The surface we are looking at belongs to a winged helix-turn-helix domain-containing protein from Enterobacterales. It runs along an exposed helix, over neighboring loops and onto a strand and tail at the C-terminus, mixing aromatic side chains with polar groups. A 93-residue minibinder covers it, mainly with a strand, a helix and the loop between them.

Here is the target: MNLDKRIKIRNLDVLTPAGEKFRLRWKEYQILSLLVARSPELVTRTEIIENIWKGTYCSDSTINQTIKSIRQKISDGEHTLIRTIPRLGYKVENQAVFHFIWLC

And here is the starting binder: MEIEVISAGEREIRMRVRARSRTYDVKATLKEDKKGRYVLSVSVKQGGRERQTAVFPIPKEQVHNFRKVAEMIVRPEIEDLEEEAEEEEEESQ

Predicted starting complex, target first:
Amino acid sequence: MNLDKRIKIRNLDVLTPAGEKFRLRWKEYQILSLLVARSPELVTRTEIIENIWKGTYCSDSTINQTIKSIRQKISDGEHTLIRTIPRLGYKVENQAVFHFIWLC
Amino acid sequence: MEIEVISAGEREIRMRVRARSRTYDVKATLKEDKKGRYVLSVSVKQGGRERQTAVFPIPKEQVHNFRKVAEMIVRPEIEDLEEEAEEEEEESQ
């Protein structure tokens, strides 16, 4: 029933309900995947760094810019799909708006 | 990059990946969370040391084909680790 309103992630391509298409960088795909997999739970900034930057240093600015880029590509200008939890991290409250699929 | 499937099971696939600088052992495991959603947990080891474990959502309609999905995911995962290896080599010189 809600298939036409979902944000579709096909391989690295994002297709929005409005028909816009954007390509995710691998880091962006990894973060979105983690947030959706953990939904609706908070994912801390530390956990993002450990999973995505594999223990190397990552500035708060880099994480912020990556989240901003994801939000632009999924049309989340109101910050309702990816919620910021101040000083702690991020979460996706409703994972059902996303549909991940790999076209083999 | 060369991906070799070492073994495949009901909820698991193991791969050996020979990349430009390193050889990696990758295990992908199909897991179900408390809410009935499926995730693919991808663990990468190099030299016996765990380098990364990452988690990816997998839709119910692809659960039966999770091994192929894992093969597709492993390529960019290993490319990302190879980029780190190149950066580490440059810093040590």

Every structure is a prediction, and every outcome comes from scoring a predicted interface, with nothing measured. Each variant is made from the baseline, the best design so far, and compared with it. Substitutions are always in the binder.

## Variant 1: I73V

We begin in the binder's helix, where I73 lies against the target's W26 and W102. Shortening it to valine is computed to be unfavorable. V73 still reaches W102 but loses W26, which suggests that isoleucine's extra carbon is needed to bridge the rings.

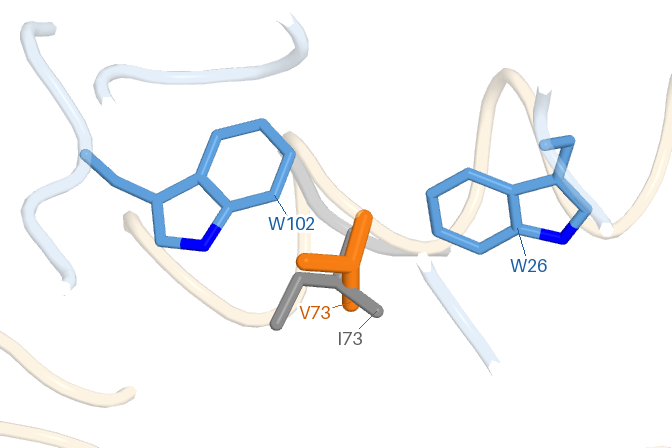
I73V beside target W26 and W102, with the old side chain gray, the new one orange and target residues blue. Throughout, dashed lines are the polar contacts of just the one model drawn; the text counts only contacts that most of the models share.

## Variant 2: P76E

A turn farther along, P76E replaces a proline that rests on the target's W26. This variant is superior by the score and becomes the baseline. E76 rests on the same tryptophan, so no new partner explains the gain. Proline lacks a backbone NH, and glutamate probably suits the helix better.

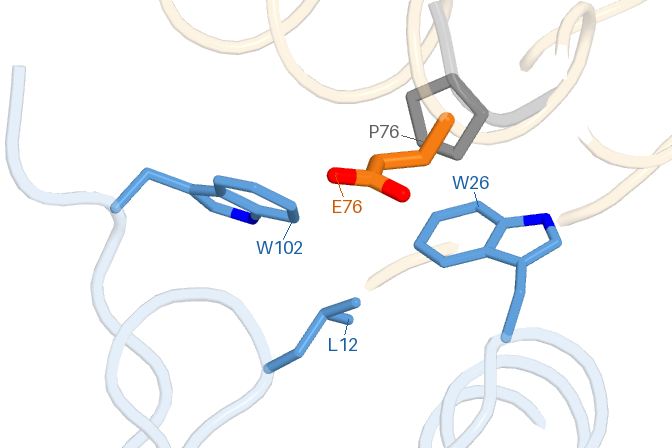
P76E with target L12, W26 and W102.

## Variant 3: R37Q/P59M

Binder R37, on a strand, hydrogen-bonds to the backbone of the target's S39 and leans on its Q95, while loop residue P59 meets target F100. R37Q/P59M is far inferior by the score, and the binder can no longer be placed reliably. Losing arginine's reach or proline's rigidity could be responsible.

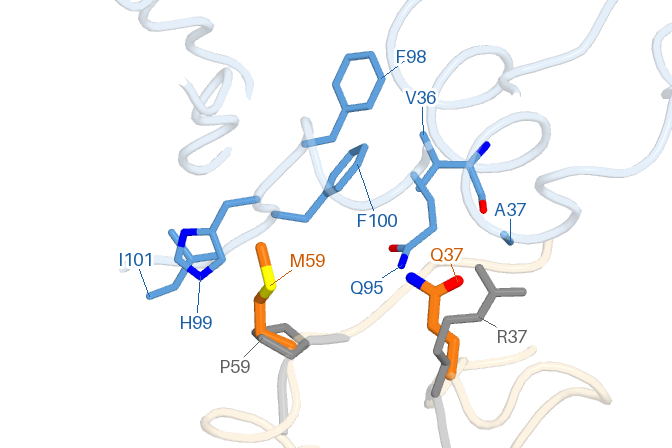
R37Q/P59M laid onto the baseline pose, near target V36, A37, Q95 and F98 through I101.

## Variant 4: T53I/F56Q

Both substitutions fall on the binder's main contact strand. T53 grazes the target's N51 and K54, whereas F56 nestles among its W26, Y29, Q30 and S33. The pair is computed to be strongly unfavorable, leaving no dependable model of the complex. Removing the ring is a plausible cause, but this variant cannot separate the changes.

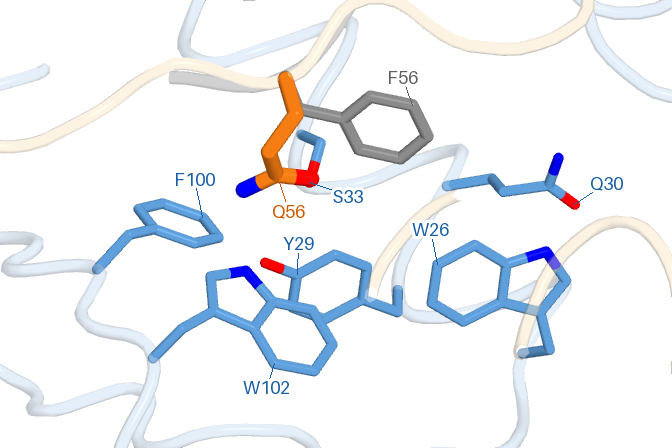
F56Q superimposed on the baseline pose, with target W26, Y29, Q30, S33, F100 and W102.

## Variant 5: T53I

Now T53I comes alone, at that glancing contact with target N51 and K54. By the score, it is far inferior. I53 packs against the target's K54, and binder E77 gains a salt bridge to that lysine, but binder V55 and P57 lose target L34 and A37, respectively. The bulkier residue may shift the strand, so we cannot blame the previous result on F56Q alone.

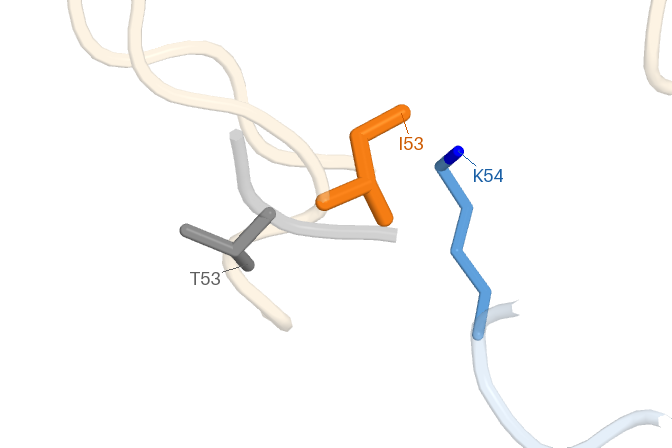
T53I next to target K54.

## Variant 6: P57E/Q62N

Strand residue P57 sits against the target's S33, V36, A37 and F100. In the following loop, Q62 contacts target I101 and W102 and hydrogen-bonds to the latter's backbone. Computation finds P57E/Q62N highly unfavorable, and no trustworthy placement emerges. A charge may be poorly tolerated in that largely nonpolar patch, or asparagine may fall short of the backbone.

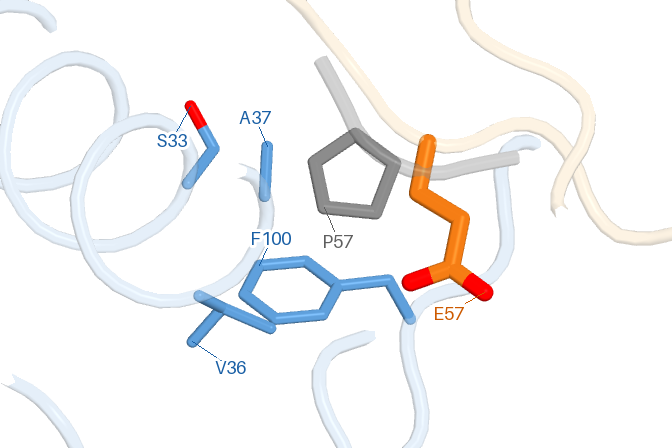
P57E among target S33, V36, A37 and F100.

## Variant 7: Q62M

Q62M changes only the glutamine that lies along target I101 and W102. The result is much inferior by the score. Methionine still touches W102, but the backbone hydrogen bond and the I101 contact are gone. Since the side chains are similar in length, the polar tip seems to matter.

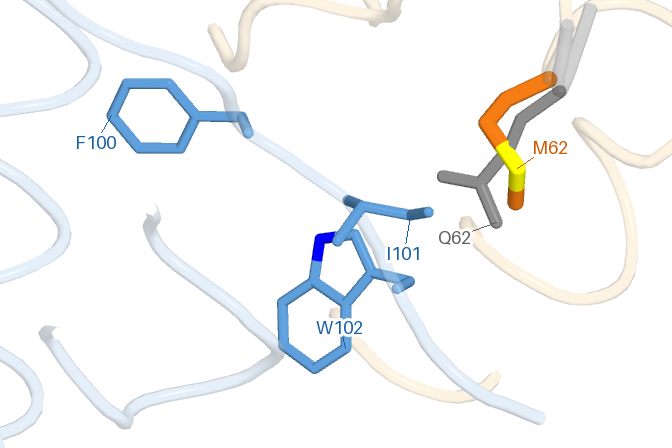
Q62M with target F100, I101 and W102.

## Variant 8: F56M/E76Q

F56M swaps the ring facing target W26, Y29, Q30 and S33 for a flexible chain, and E76Q removes a charge beside W26. Together they are computed to be unfavorable. Q76 keeps its contact, but M56 only brushes the target's Y29, S33 and A37. Binder V55 gains a backbone hydrogen bond to target S33, while P57 loses target V36. Looser strand packing is a likely contributor.

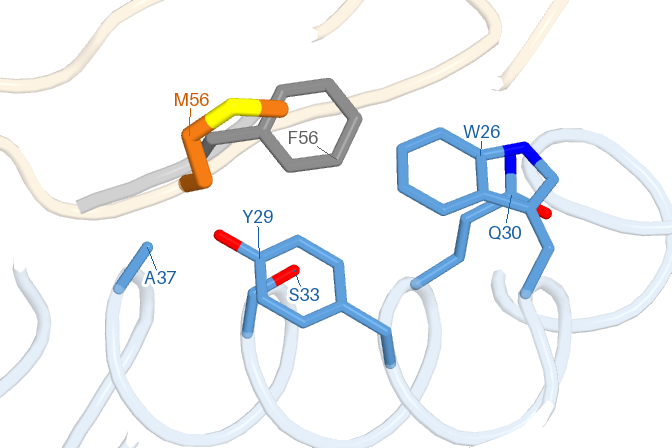
F56M with target W26, Y29, Q30, S33 and A37.

## Variant 9: Q62I/E77H

Here two hydrogen-bonding residues change: Q62, which bonds to the target's W102 backbone, and helix residue E77, which bonds to its W26 and Q30. The score marks this variant as far inferior. I62 hardly reaches W102, H77 keeps W26 but loses Q30, and binder P57 slips off target A37. Either missing hydrogen bond could contribute.

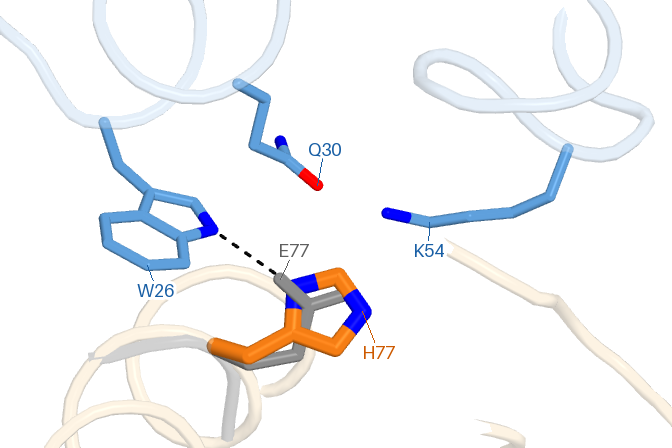
E77H near target W26, Q30 and K54.

## Variant 10: Q52N/Q62Y

The binder's Q52, on the contact strand, skims target Q30, N51, I52 and K54, while Q62 holds target I101 and W102. Q52N/Q62Y is computed to be very unfavorable. Yet N52 settles against K54, and Y62 preserves glutamine's contacts, hydrogen bond included. Apart from binder V55 losing target L34, the contacts offer little explanation.

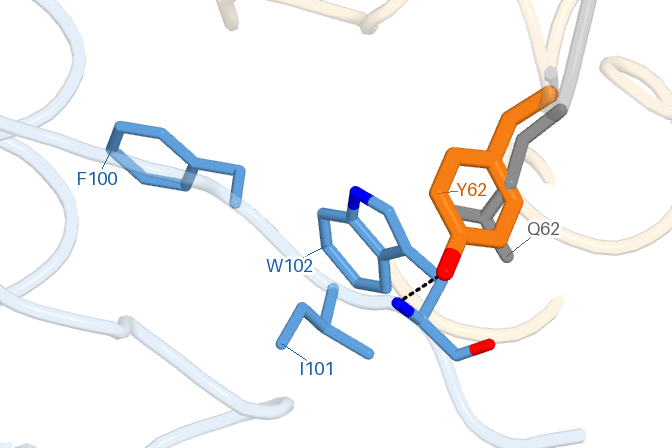
Q62Y alongside target F100, I101 and W102.

## Variant 11: N65Q/M72V

Facing the target's tail, loop residue N65 just reaches C104, and helix residue M72 spans W102, L103 and C104. N65Q/M72V proves inferior by the score. Q65 remains marginal, and V72 gives up L103. Binder V69 picks up C104, but Q62 loses target I101. Valine may be too short to cover the tail.

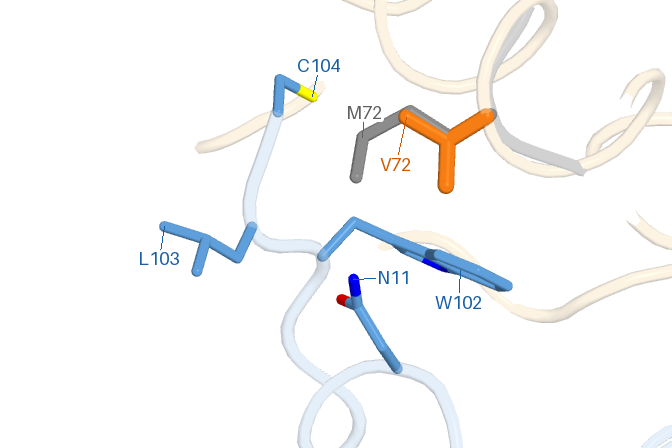
M72V with target N11, W102, L103 and C104.

## Variant 12: Q52T/K68W

Q52T alters the light contact around target N51, and K68W replaces a helix lysine that lies against target C104. The combination is computed to be strongly unfavorable, with no reliable bound arrangement. Tryptophan might crowd the tail, though we have no contacts to check and cannot rule out the threonine.

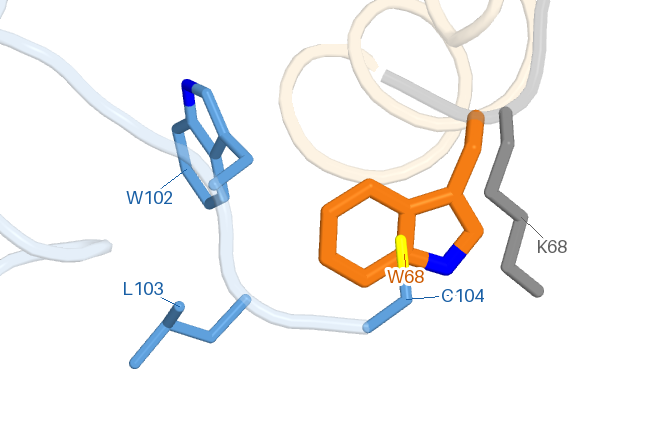
K68W laid onto the baseline pose, beside target W102, L103 and C104.

## Variant 13: F56Y

F56Y adds a hydroxyl to the ring seated among target W26, Y29, Q30 and S33. That addition makes the design far inferior by the score. Of those partners, tyrosine retains only Y29. The site apparently has little room for a longer ring system with a polar end.

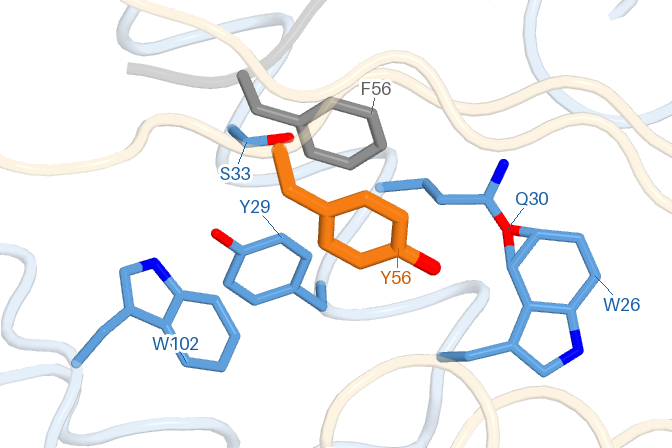
F56Y among target W26, Y29, Q30, S33 and W102.

## Variant 14: V69M/E76Q

On the binder's helix, V69 touches the target's W102 and E76 its W26. V69M/E76Q comes out highly unfavorable in the computation. Both new residues keep those partners, so the contacts leave the loss unexplained. Added bulk and lost charge are both candidates.

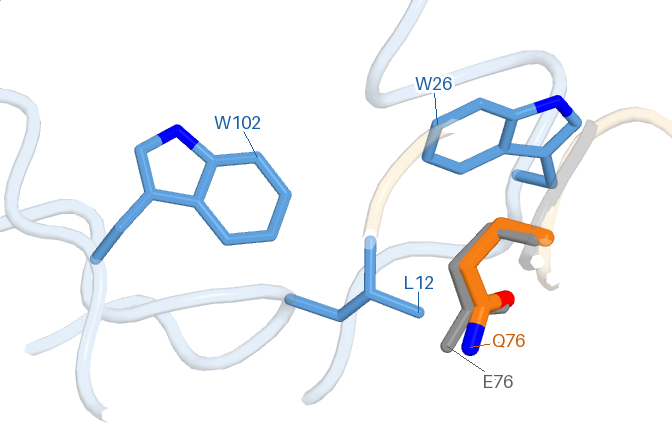
E76Q with target L12, W26 and W102.

## Variant 15: R37P/E84N

R37P replaces the arginine that reaches target S39 and Q95, and E84N replaces a helix glutamate salt-bridged to target K27. By the score, the pair is much inferior. The S39 hydrogen bond and the salt bridge vanish, leaving faint contacts with Q95 and K27. Both losses may matter, and proline could also distort the strand.

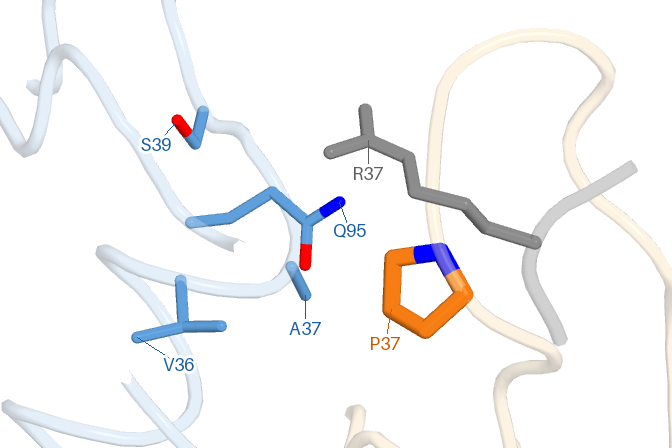
R37P near target V36, A37, S39 and Q95.

## Variant 16: E77P

E77P puts proline where glutamate hydrogen-bonds to the target's W26 and Q30. It is computed to be very unfavorable. P77 touches W26 but makes neither bond. Binder Q52 takes up bonds to both, and T53 bonds to the target's N51 backbone, yet F56 loses Q30 and E84 loses its salt bridge to target K27. The new bonds probably cannot offset these losses and a strained helix.

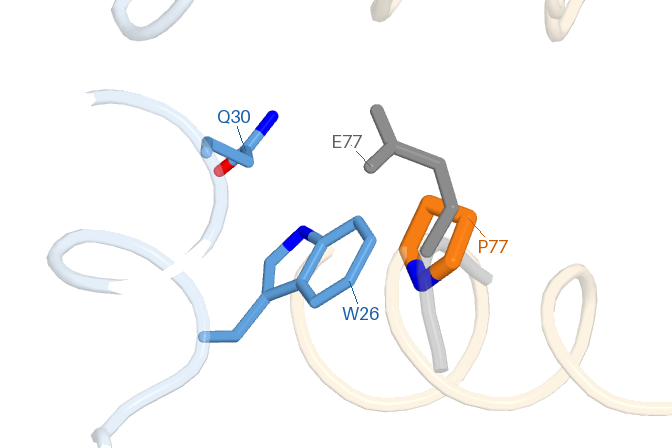
E77P beside target W26 and Q30.

## Variant 17: K35Y/A54L

K35, in a binder loop, lightly touches the target's P40, and A54, on the contact strand, scarcely meets its N51. K35Y/A54L is superior by the score, so both substitutions join P76E in the baseline. Y35 lies against P40 and hydrogen-bonds to target E41, while L54 reaches target Q30. The larger side chains seem to fill underused space, though we cannot divide the credit.

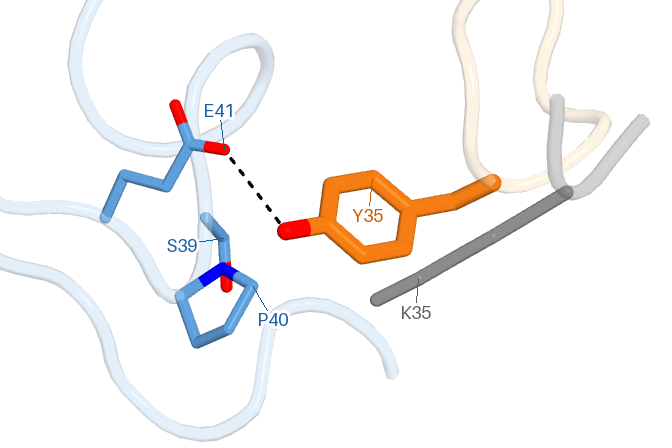
K35Y with target S39, P40 and E41.

## Variant 18: F56W/E61K

F56W enlarges the ring against target W26, Y29 and S33, and E61K reverses the charge of a loop residue hydrogen-bonded to target H99. The variant is computed to be strongly unfavorable. W56 keeps only S33, and K61 finds no stable partner. Binder Y35 and P57 also lose their packing against target P40 and V36, respectively. An oversized ring may displace the binder, and the lost bond may add to the cost.

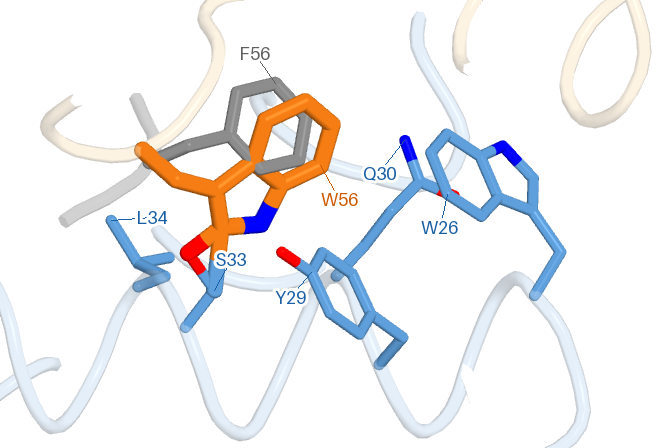
F56W with target W26, Y29, Q30, S33 and L34.

## What the predictions favor

The best design overall carries K35Y/A54L/P76E. It is far superior to the start by the score, and its interface is predicted with confidence.

Here is its sequence: MEIEVISAGEREIRMRVRARSRTYDVKATLKEDKYGRYVLSVSVKQGGRERQTLVFPIPKEQVHNFRKVAEMIVREEIEDLEEEAEEEEEESQ

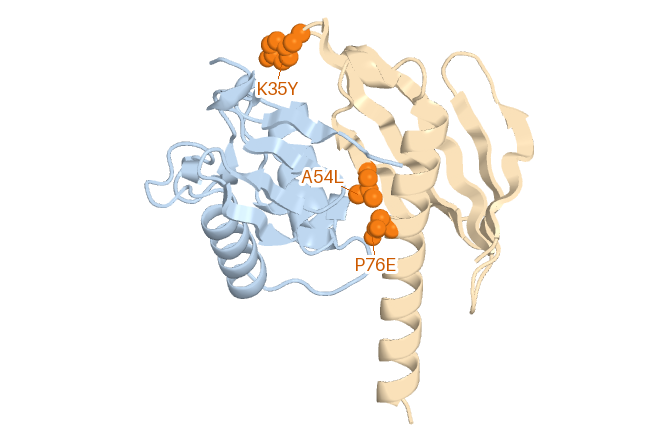
The final complex, with the target pale blue, the binder pale orange and side chains that differ from the start as orange spheres.

So what does this target want? Against its helix, the predictions favor closely fitted nonpolar residues, namely the binder's F56 and P57. Tyrosine at 56 is unfavorable alone, and glutamine, methionine and tryptophan there each appear in inferior pairs. Over the target's tryptophans and tail, they favor binder I73 bridging W26 and W102, with V69 and M72 alongside.

Around that core, they favor polar side chains that reach specific partners: binder Q62 to the target's W102 backbone, and E77 to its W26 and Q30. Paired substitutions give weaker support for keeping binder R37, E61 and E84, which meet target S39, H99 and K27, respectively. The computed gains come from glutamate at 76, and from tyrosine at 35 together with leucine at 54.

The predictions argue against proline at binder positions 76 and 77, shortening the nonpolar side chains that span several partners, and stripping away hydrogen-bonding groups. And as T53I shows, a position that hardly contacts the target is not necessarily free to take more bulk.